A loop tryptophan, flanked by a valine and a lysine, marked the site at which an antibody Fv was modelled against a DUF427 domain-containing protein from Actinomycetota. All structures and outcomes described here were computed, and none was confirmed by experiment.

Target sequence: MTKAVFDGVVLAESDDVKVVEGMTYFPLESLTEGVLLDSPTTSRCVWKGKARYWHVQGKSEIATDAAFAYEKPWPLARRLVSDRVAFWQGVEVVED

Starting design: VH: QITLKESGPTLVKPTQTLTLTCTVSGFSLTQYLVHWIRQPPGKALEWLGVIYLDGVIEYNAAFMSRLTITKDNSKNQVVLTMNNMDPVDTATYYCARDTTEFDERSYWGQGTLVTVSS VL: DIQMTQSPSSLSASVGDRVTITCKASQDIDDVLAWYQQKPGKAPKLLIYDTSTRATGVPDRFSGSGYGTDFTFTISSLQPEDIATYFCQQQNSLPYTFGQGTKLEIK

Folding the sequences together gives this model.
Amino acid sequence: MTKAVFDGVVLAESDDVKVVEGMTYFPLESLTEGVLLDSPTTSRCVWKGKARYWHVQGKSEIATDAAFAYEKPWPLARRLVSDRVAFWQGVEVVED
Amino acid sequence: QITLKESGPTLVKPTQTLTLTCTVSGFSLTQYLVHWIRQPPGKALEWLGVIYLDGVIEYNAAFMSRLTITKDNSKNQVVLTMNNMDPVDTATYYCARDTTEFDERSYWGQGTLVTVSS
Amino acid sequence: DIQMTQSPSSLSASVGDRVTITCKASQDIDDVLAWYQQKPGKAPKLLIYDTSTRATGVPDRFSGSGYGTDFTFTISSLQPEDIATYFCQQQNSLPYTFGQGTKLEIK
């Protein structure tokens, strides 16, 4: 069982995660409600496509652009990242 | 320092099997994909296939009947095996790792020329 | 497979010239196209991906544009170190496919 945790909030918990290039991708349906805040930030990857970002809501803090997903992944990435969200920038990923 | 290096024979006779080894350093094969690409002299690059971090393989259908890609994570090696070589398979063979969100450089080996001739 | 057709196959230009290379896909590839530079005896180097995004460390004189099937790569002011062969690549569909290249030479 793998969890993503920020500022006392469990953001996601699943035993169906993918680890790609050191990032843990959680199923979208494993997200805790209300933890993602809209962000205009995007980025581009040479083989996965365009990533969309969200801010992450903790109990008292917000982690800026700390969640991302590839909503229309390119061919080689589809099997790995489709319908998944990853966390970084202060979000802790732990296994029980 | 991330590096990839291809090694193997430089001359192969028609009908023989080619085996090339890509030795990687500076990253883990359990976390990254590695591609094989070739370039016949004076021609376009051809994508041969990719081996995923979990060992799943995607082949170019044009080559899949005679192409095998394997890896050994503990030895940092990705191996290309191509059966029934023909003079048209003469090319420089490259292995490559893709970029990440945080490092946009492509990492390619310097390539190895394989000549298929009697 | 998606065929990538580059034009011209070779090009001769002077230092300071604006250089344009085109790439046409046999099918719609949205904007999922990259450009590579290859110098003799070296592996290809990524310059541009996703049509117009410059890779880290690539000078501003390199640019790309297009959508769908018609794509353009431009060097705004040719430098001596830009002598190389340039390739486009589509990543919209497997197998990945490449243009045959444009060899760029100095007049």

Residues are numbered sequentially along each chain, and those of the binder are labelled heavy or light. The tryptophan, target Trp47, lay against heavy Leu33 and Asp98. Heavy CDR2 covered the target's helical residues Leu76, Arg79 and Leu80, while the light chain met target Arg44 to Val46 and Trp74. Each step was compared with the reference, the best design up to that point.

The first step introduced light Val32 to Glu, and what followed was a large decline in predicted binding. The CDR1 valine had rested on target Trp74. The variant could not be placed reliably on the target, so its contacts were unknown, but a carboxylate was probably a poor replacement for a hydrocarbon beside the indole ring. Valine stayed.

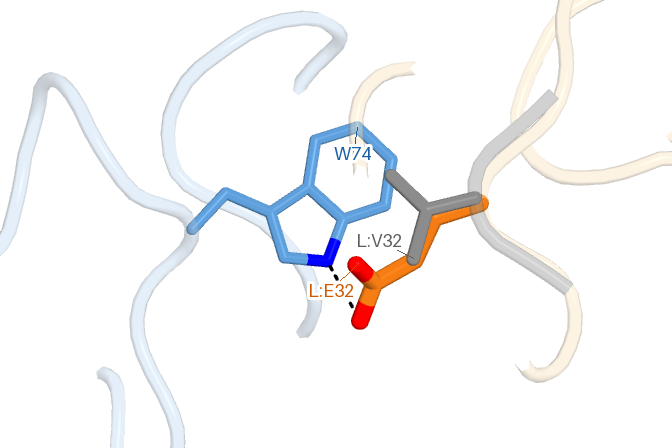
Light Val32 to Glu beside target Trp74, with the old side chain in gray, the new one in orange and the target in blue. The close-ups each come from a single predicted structure, whose polar contacts are dashed; the text goes by what most predictions agree on, which may be fewer bonds.

When heavy Glu104 to Pro was introduced, the computed verdict was a large improvement. This CDR3 position only grazed the target, at Arg44 before and Val46 afterwards. Nearby, heavy Glu101 gained contact with target Cys45, and heavy Thr99 lost its packing against target Val46. These shifts hardly explained the gain, though proline restricts the backbone and may have favored a suitable loop shape. The variant became the reference.

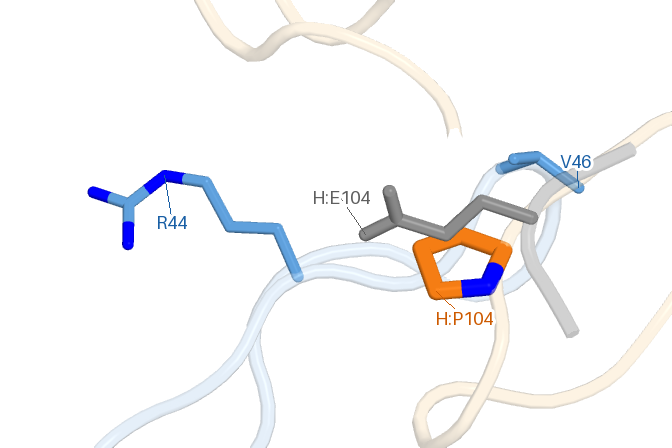
Heavy Glu104 to Pro, with target Arg44 and Val46.

Once heavy Leu53 to Asn was in place, the binder was predicted to hold the target more tightly. The CDR2 leucine had leaned on target Leu80, whereas asparagine lay against target Val20 and hydrogen-bonded to the backbone of Val19. An amide able to pair with a strand's main chain apparently offered more than the hydrophobic contact it displaced. The substitution was carried forward.

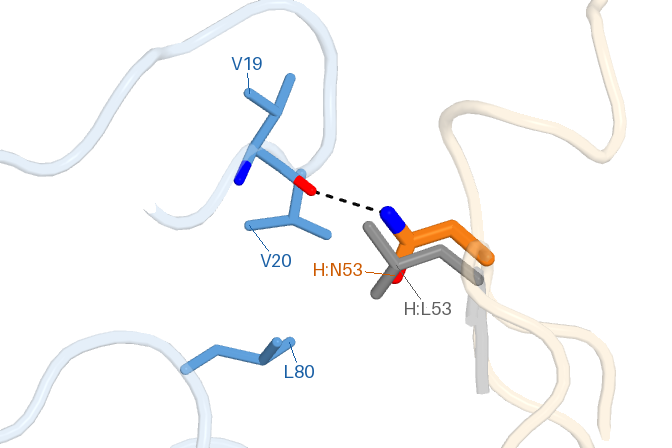
Heavy Leu53 to Asn, with target Val19, Val20 and Leu80.

Introducing heavy Thr99 to Tyr brought a steep decline in modelled binding. This CDR3 residue had used its backbone to hydrogen-bond with target Trp47, and the variant yielded no trustworthy arrangement of the complex. With the main chain so close to the target, there was probably no room for an aromatic ring. The reference stood.

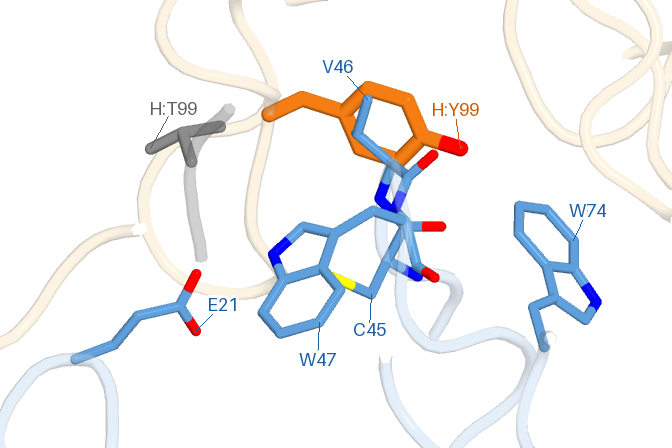
Heavy Thr99 to Tyr, laid onto the reference's pose, with target Glu21, Cys45, Val46, Trp47 and Trp74.

For heavy Glu101 to Arg, the verdict was essentially no change in predicted binding. The CDR3 glutamate had formed a salt bridge with target Lys48 and a hydrogen bond with Tyr70, but sat near the like charge of target Glu21. Arginine kept the packing against target Cys45 and Phe68 and exchanged those polar interactions for contact and a hydrogen bond with target Tyr53. Gains and losses may have cancelled, and glutamate was retained.

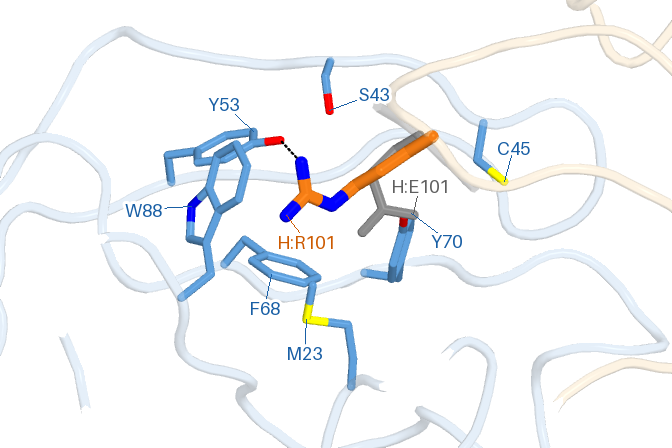
Heavy Glu101 to Arg, among target residues including Cys45, Tyr53, Phe68 and Tyr70.

With light Tyr49 to Trp, the binder was expected to grip far more loosely. Both framework side chains lay along target Arg44, Cys45 and Val46, but only tyrosine hydrogen-bonded to the backbone of Arg44. Other contacts moved too: light Thr53 gained a hydrogen bond to that arginine, while light Asp50 stopped packing against it and light Gln91 drew away from target Trp74. The missing hydroxyl and the larger ring could both have contributed. Tyrosine was kept.

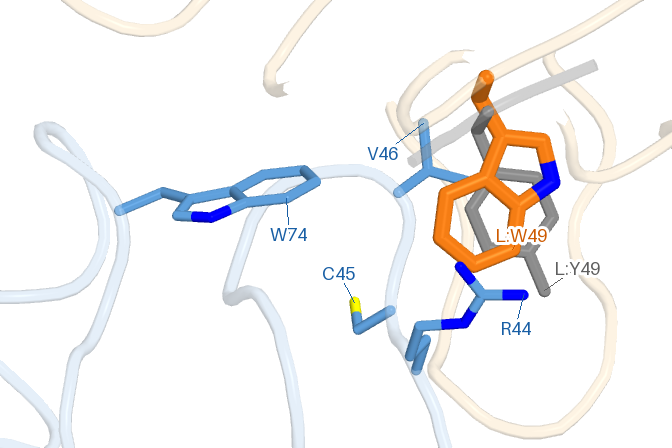
Light Tyr49 to Trp, with target Arg44, Cys45, Val46 and Trp74.

The next step introduced heavy Asn53 to Ser and gave a large fall in computed binding. Serine only brushed target Val19, lacking both the bond to its backbone and the contact with Val20. Polarity alone therefore seemed insufficient, and the position appeared to need the reach of asparagine, which remained.

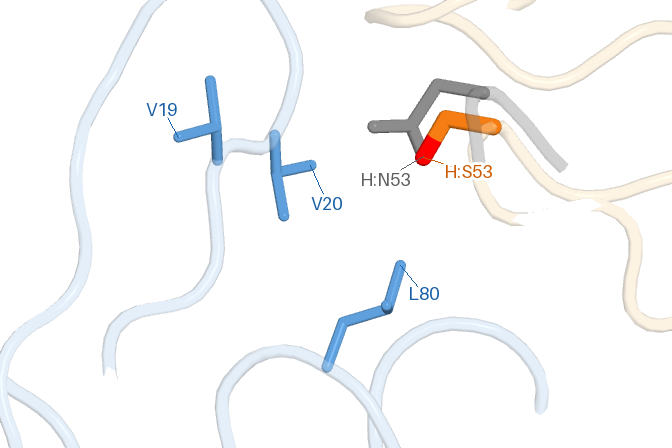
Heavy Asn53 to Ser, with target Val19, Val20 and Leu80.

When heavy Tyr52 to Trp was tried, the predicted verdict was severe impairment. Tryptophan reproduced the CDR2 tyrosine's hydrogen bond to the backbone of target Leu76 and its packing against Leu76, Arg79 and Leu80. Elsewhere, heavy Asn53 lost contact with target Val20 and heavy Glu58 with target Leu76, although heavy Leu33 and Thr99 gained contacts. The bulkier ring may have unsettled its surroundings, and it was not kept.

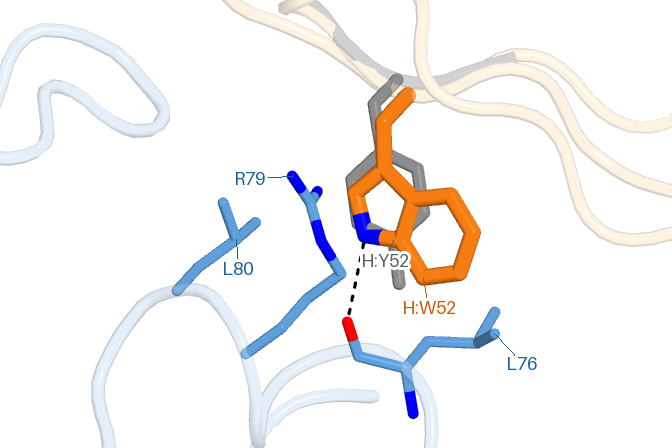
Heavy Tyr52 to Trp, with target Leu76, Arg79 and Leu80.

Once light Asn92 to Gly was made, the modelled binder held the target much as before. Either residue at this CDR3 position barely reached target Pro75, so removing the side chain presumably cost little. The reference was unchanged.

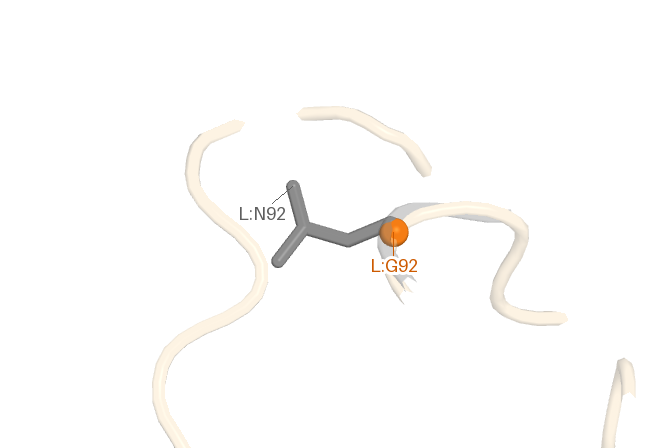
Light Asn92 to Gly, with no target residue near enough to be drawn.

Introducing light Val32 to Tyr produced a sharp drop in predicted binding. Tyrosine still touched target Trp74, but heavy Val50, Asn53 and Glu101 lost their packing against target Leu76, Val20 and Phe68, respectively. Such scattered losses suggested that extra bulk had altered how the whole Fv sat. Together with the glutamate result, this pointed to a need for a small, nonpolar residue, and valine stayed.

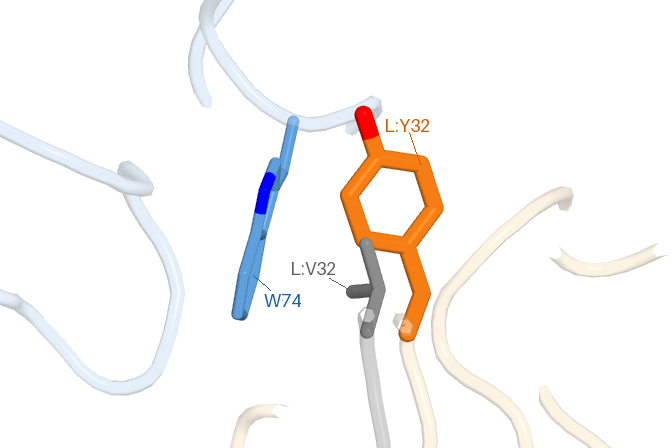
Light Val32 to Tyr, with target Trp74.

For light Ser93 to Gly, the computed verdict was no appreciable change. Serine and glycine alike only skimmed target Pro75, consistent with a CDR3 position at the rim of the interface. Serine was retained.

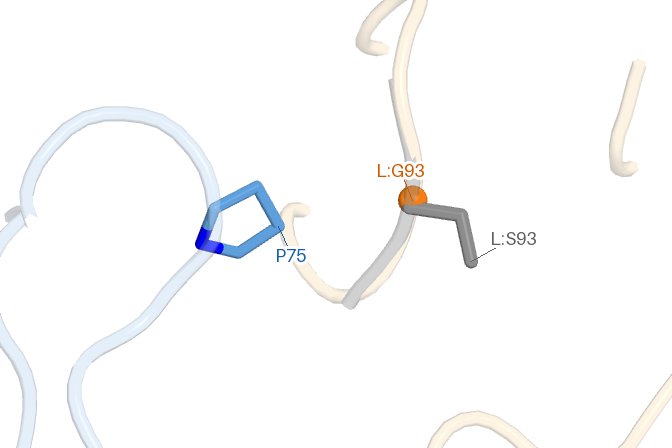
Light Ser93 to Gly, with target Pro75.

With heavy Asp98 to Leu, the binder was predicted to bind about as tightly as the reference. The CDR3 aspartate had lain against target Trp47, and leucine touched both Trp47 and Val46. The added hydrophobic contact brought no evident advantage, and the substitution was left behind.

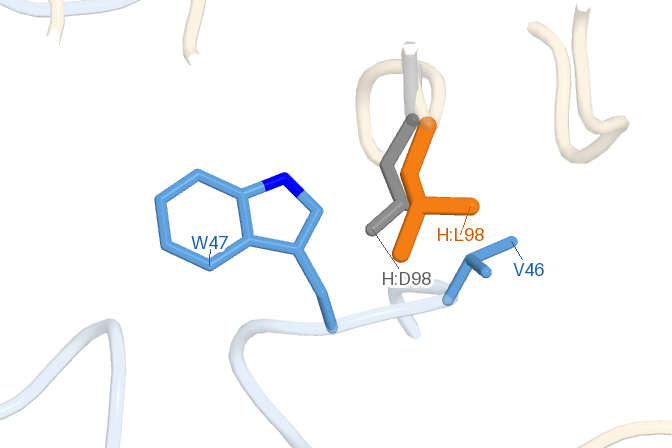
Heavy Asp98 to Leu, with target Val46 and Trp47.

Introducing heavy Thr99 to Gly brought an improvement in modelled binding. The backbone hydrogen bond to target Trp47 persisted, so the residue's own contacts did not account for the gain. Losing the side chain may have let the loop settle more easily against the target, a reading that also fitted the result with tyrosine. This variant became the reference.

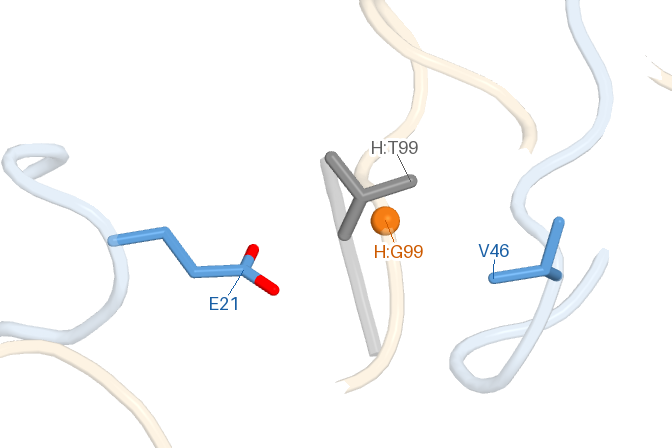
Heavy Thr99 to Gly, with target Glu21 and Val46.

When heavy Asp98 to Leu was repeated beside the new glycine, the predicted verdict was again little change. This time aspartate touched both target Val46 and Trp47, and leucine only Trp47. The contact with Val46 thus did not track the outcome in either setting, and aspartate remained.

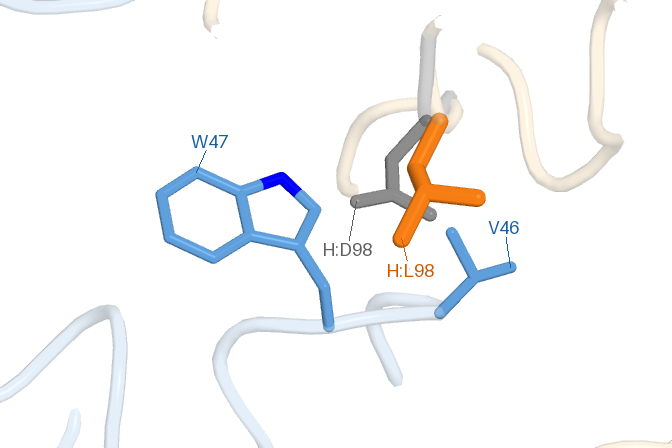
Heavy Asp98 to Leu, shown beside target Val46 and Trp47.

Once light Ser93 to Trp was in place, the binder was expected to bind much as before. Like serine, the indole scarcely met target Pro75, and light Gln91 lost its contact with target Trp74 at no apparent cost. As with glycine, side-chain size seemed to matter little here, and serine was kept.

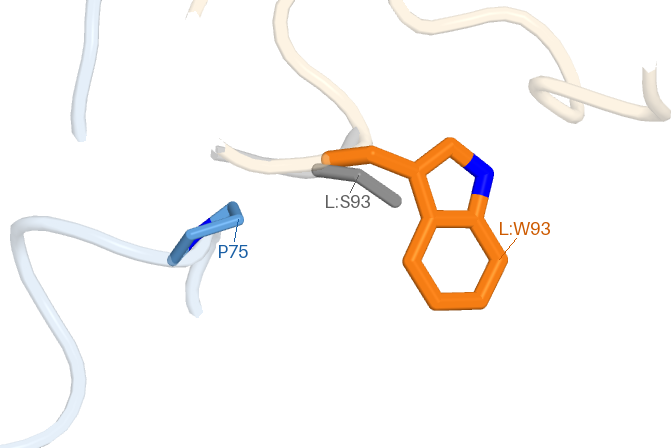
Light Ser93 to Trp, with target Pro75.

The best design of the series combined heavy Leu53 to Asn, Thr99 to Gly and Glu104 to Pro with the original light chain. It ranked far above the start in predicted binding, and its interface was modelled with confidence.

Final design: VH: QITLKESGPTLVKPTQTLTLTCTVSGFSLTQYLVHWIRQPPGKALEWLGVIYNDGVIEYNAAFMSRLTITKDNSKNQVVLTMNNMDPVDTATYYCARDGTEFDPRSYWGQGTLVTVSS VL: DIQMTQSPSSLSASVGDRVTITCKASQDIDDVLAWYQQKPGKAPKLLIYDTSTRATGVPDRFSGSGYGTDFTFTISSLQPEDIATYFCQQQNSLPYTFGQGTKLEIK

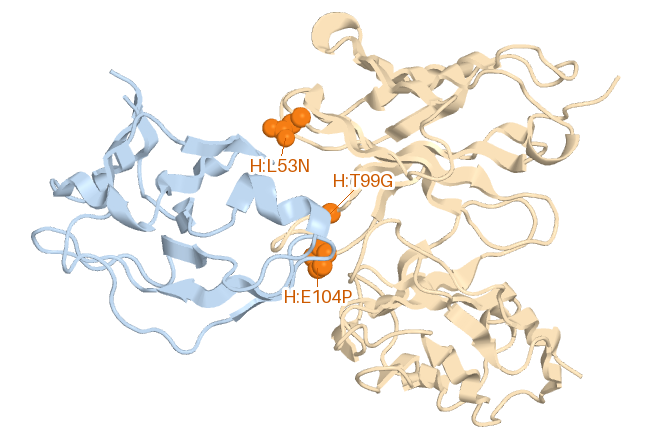
The whole final complex, with the target in pale blue, the binder in pale orange and the side chains that differ from the start as orange spheres.

The predictions favored a binder that hydrogen-bonded to the target's backbone through side chains of well-matched size: heavy Asn53 to target Val19, heavy Tyr52 to target Leu76 and light Tyr49 to target Arg44. In heavy CDR3 they preferred glycine at 99, beside target Trp47, and proline at 104, both probably for reasons of loop shape. Against target Trp74 they preferred the compact, nonpolar light Val32. Salt bridges from heavy Asp54 to target Arg79 and from light Asp50 to target Arg44 also belonged to the interface, as did the aromatic contacts of heavy Phe102, but these positions were never varied.

Heavy 98 and 101 and light 92 and 93 tolerated the replacements tried without benefiting from them. The changes to avoid, on these predictions, were tryptophan in place of heavy Tyr52 or light Tyr49, a bulky ring at heavy 99, an acidic or aromatic residue at light 32, and a side chain at heavy 53 too short to bond with the target's strand.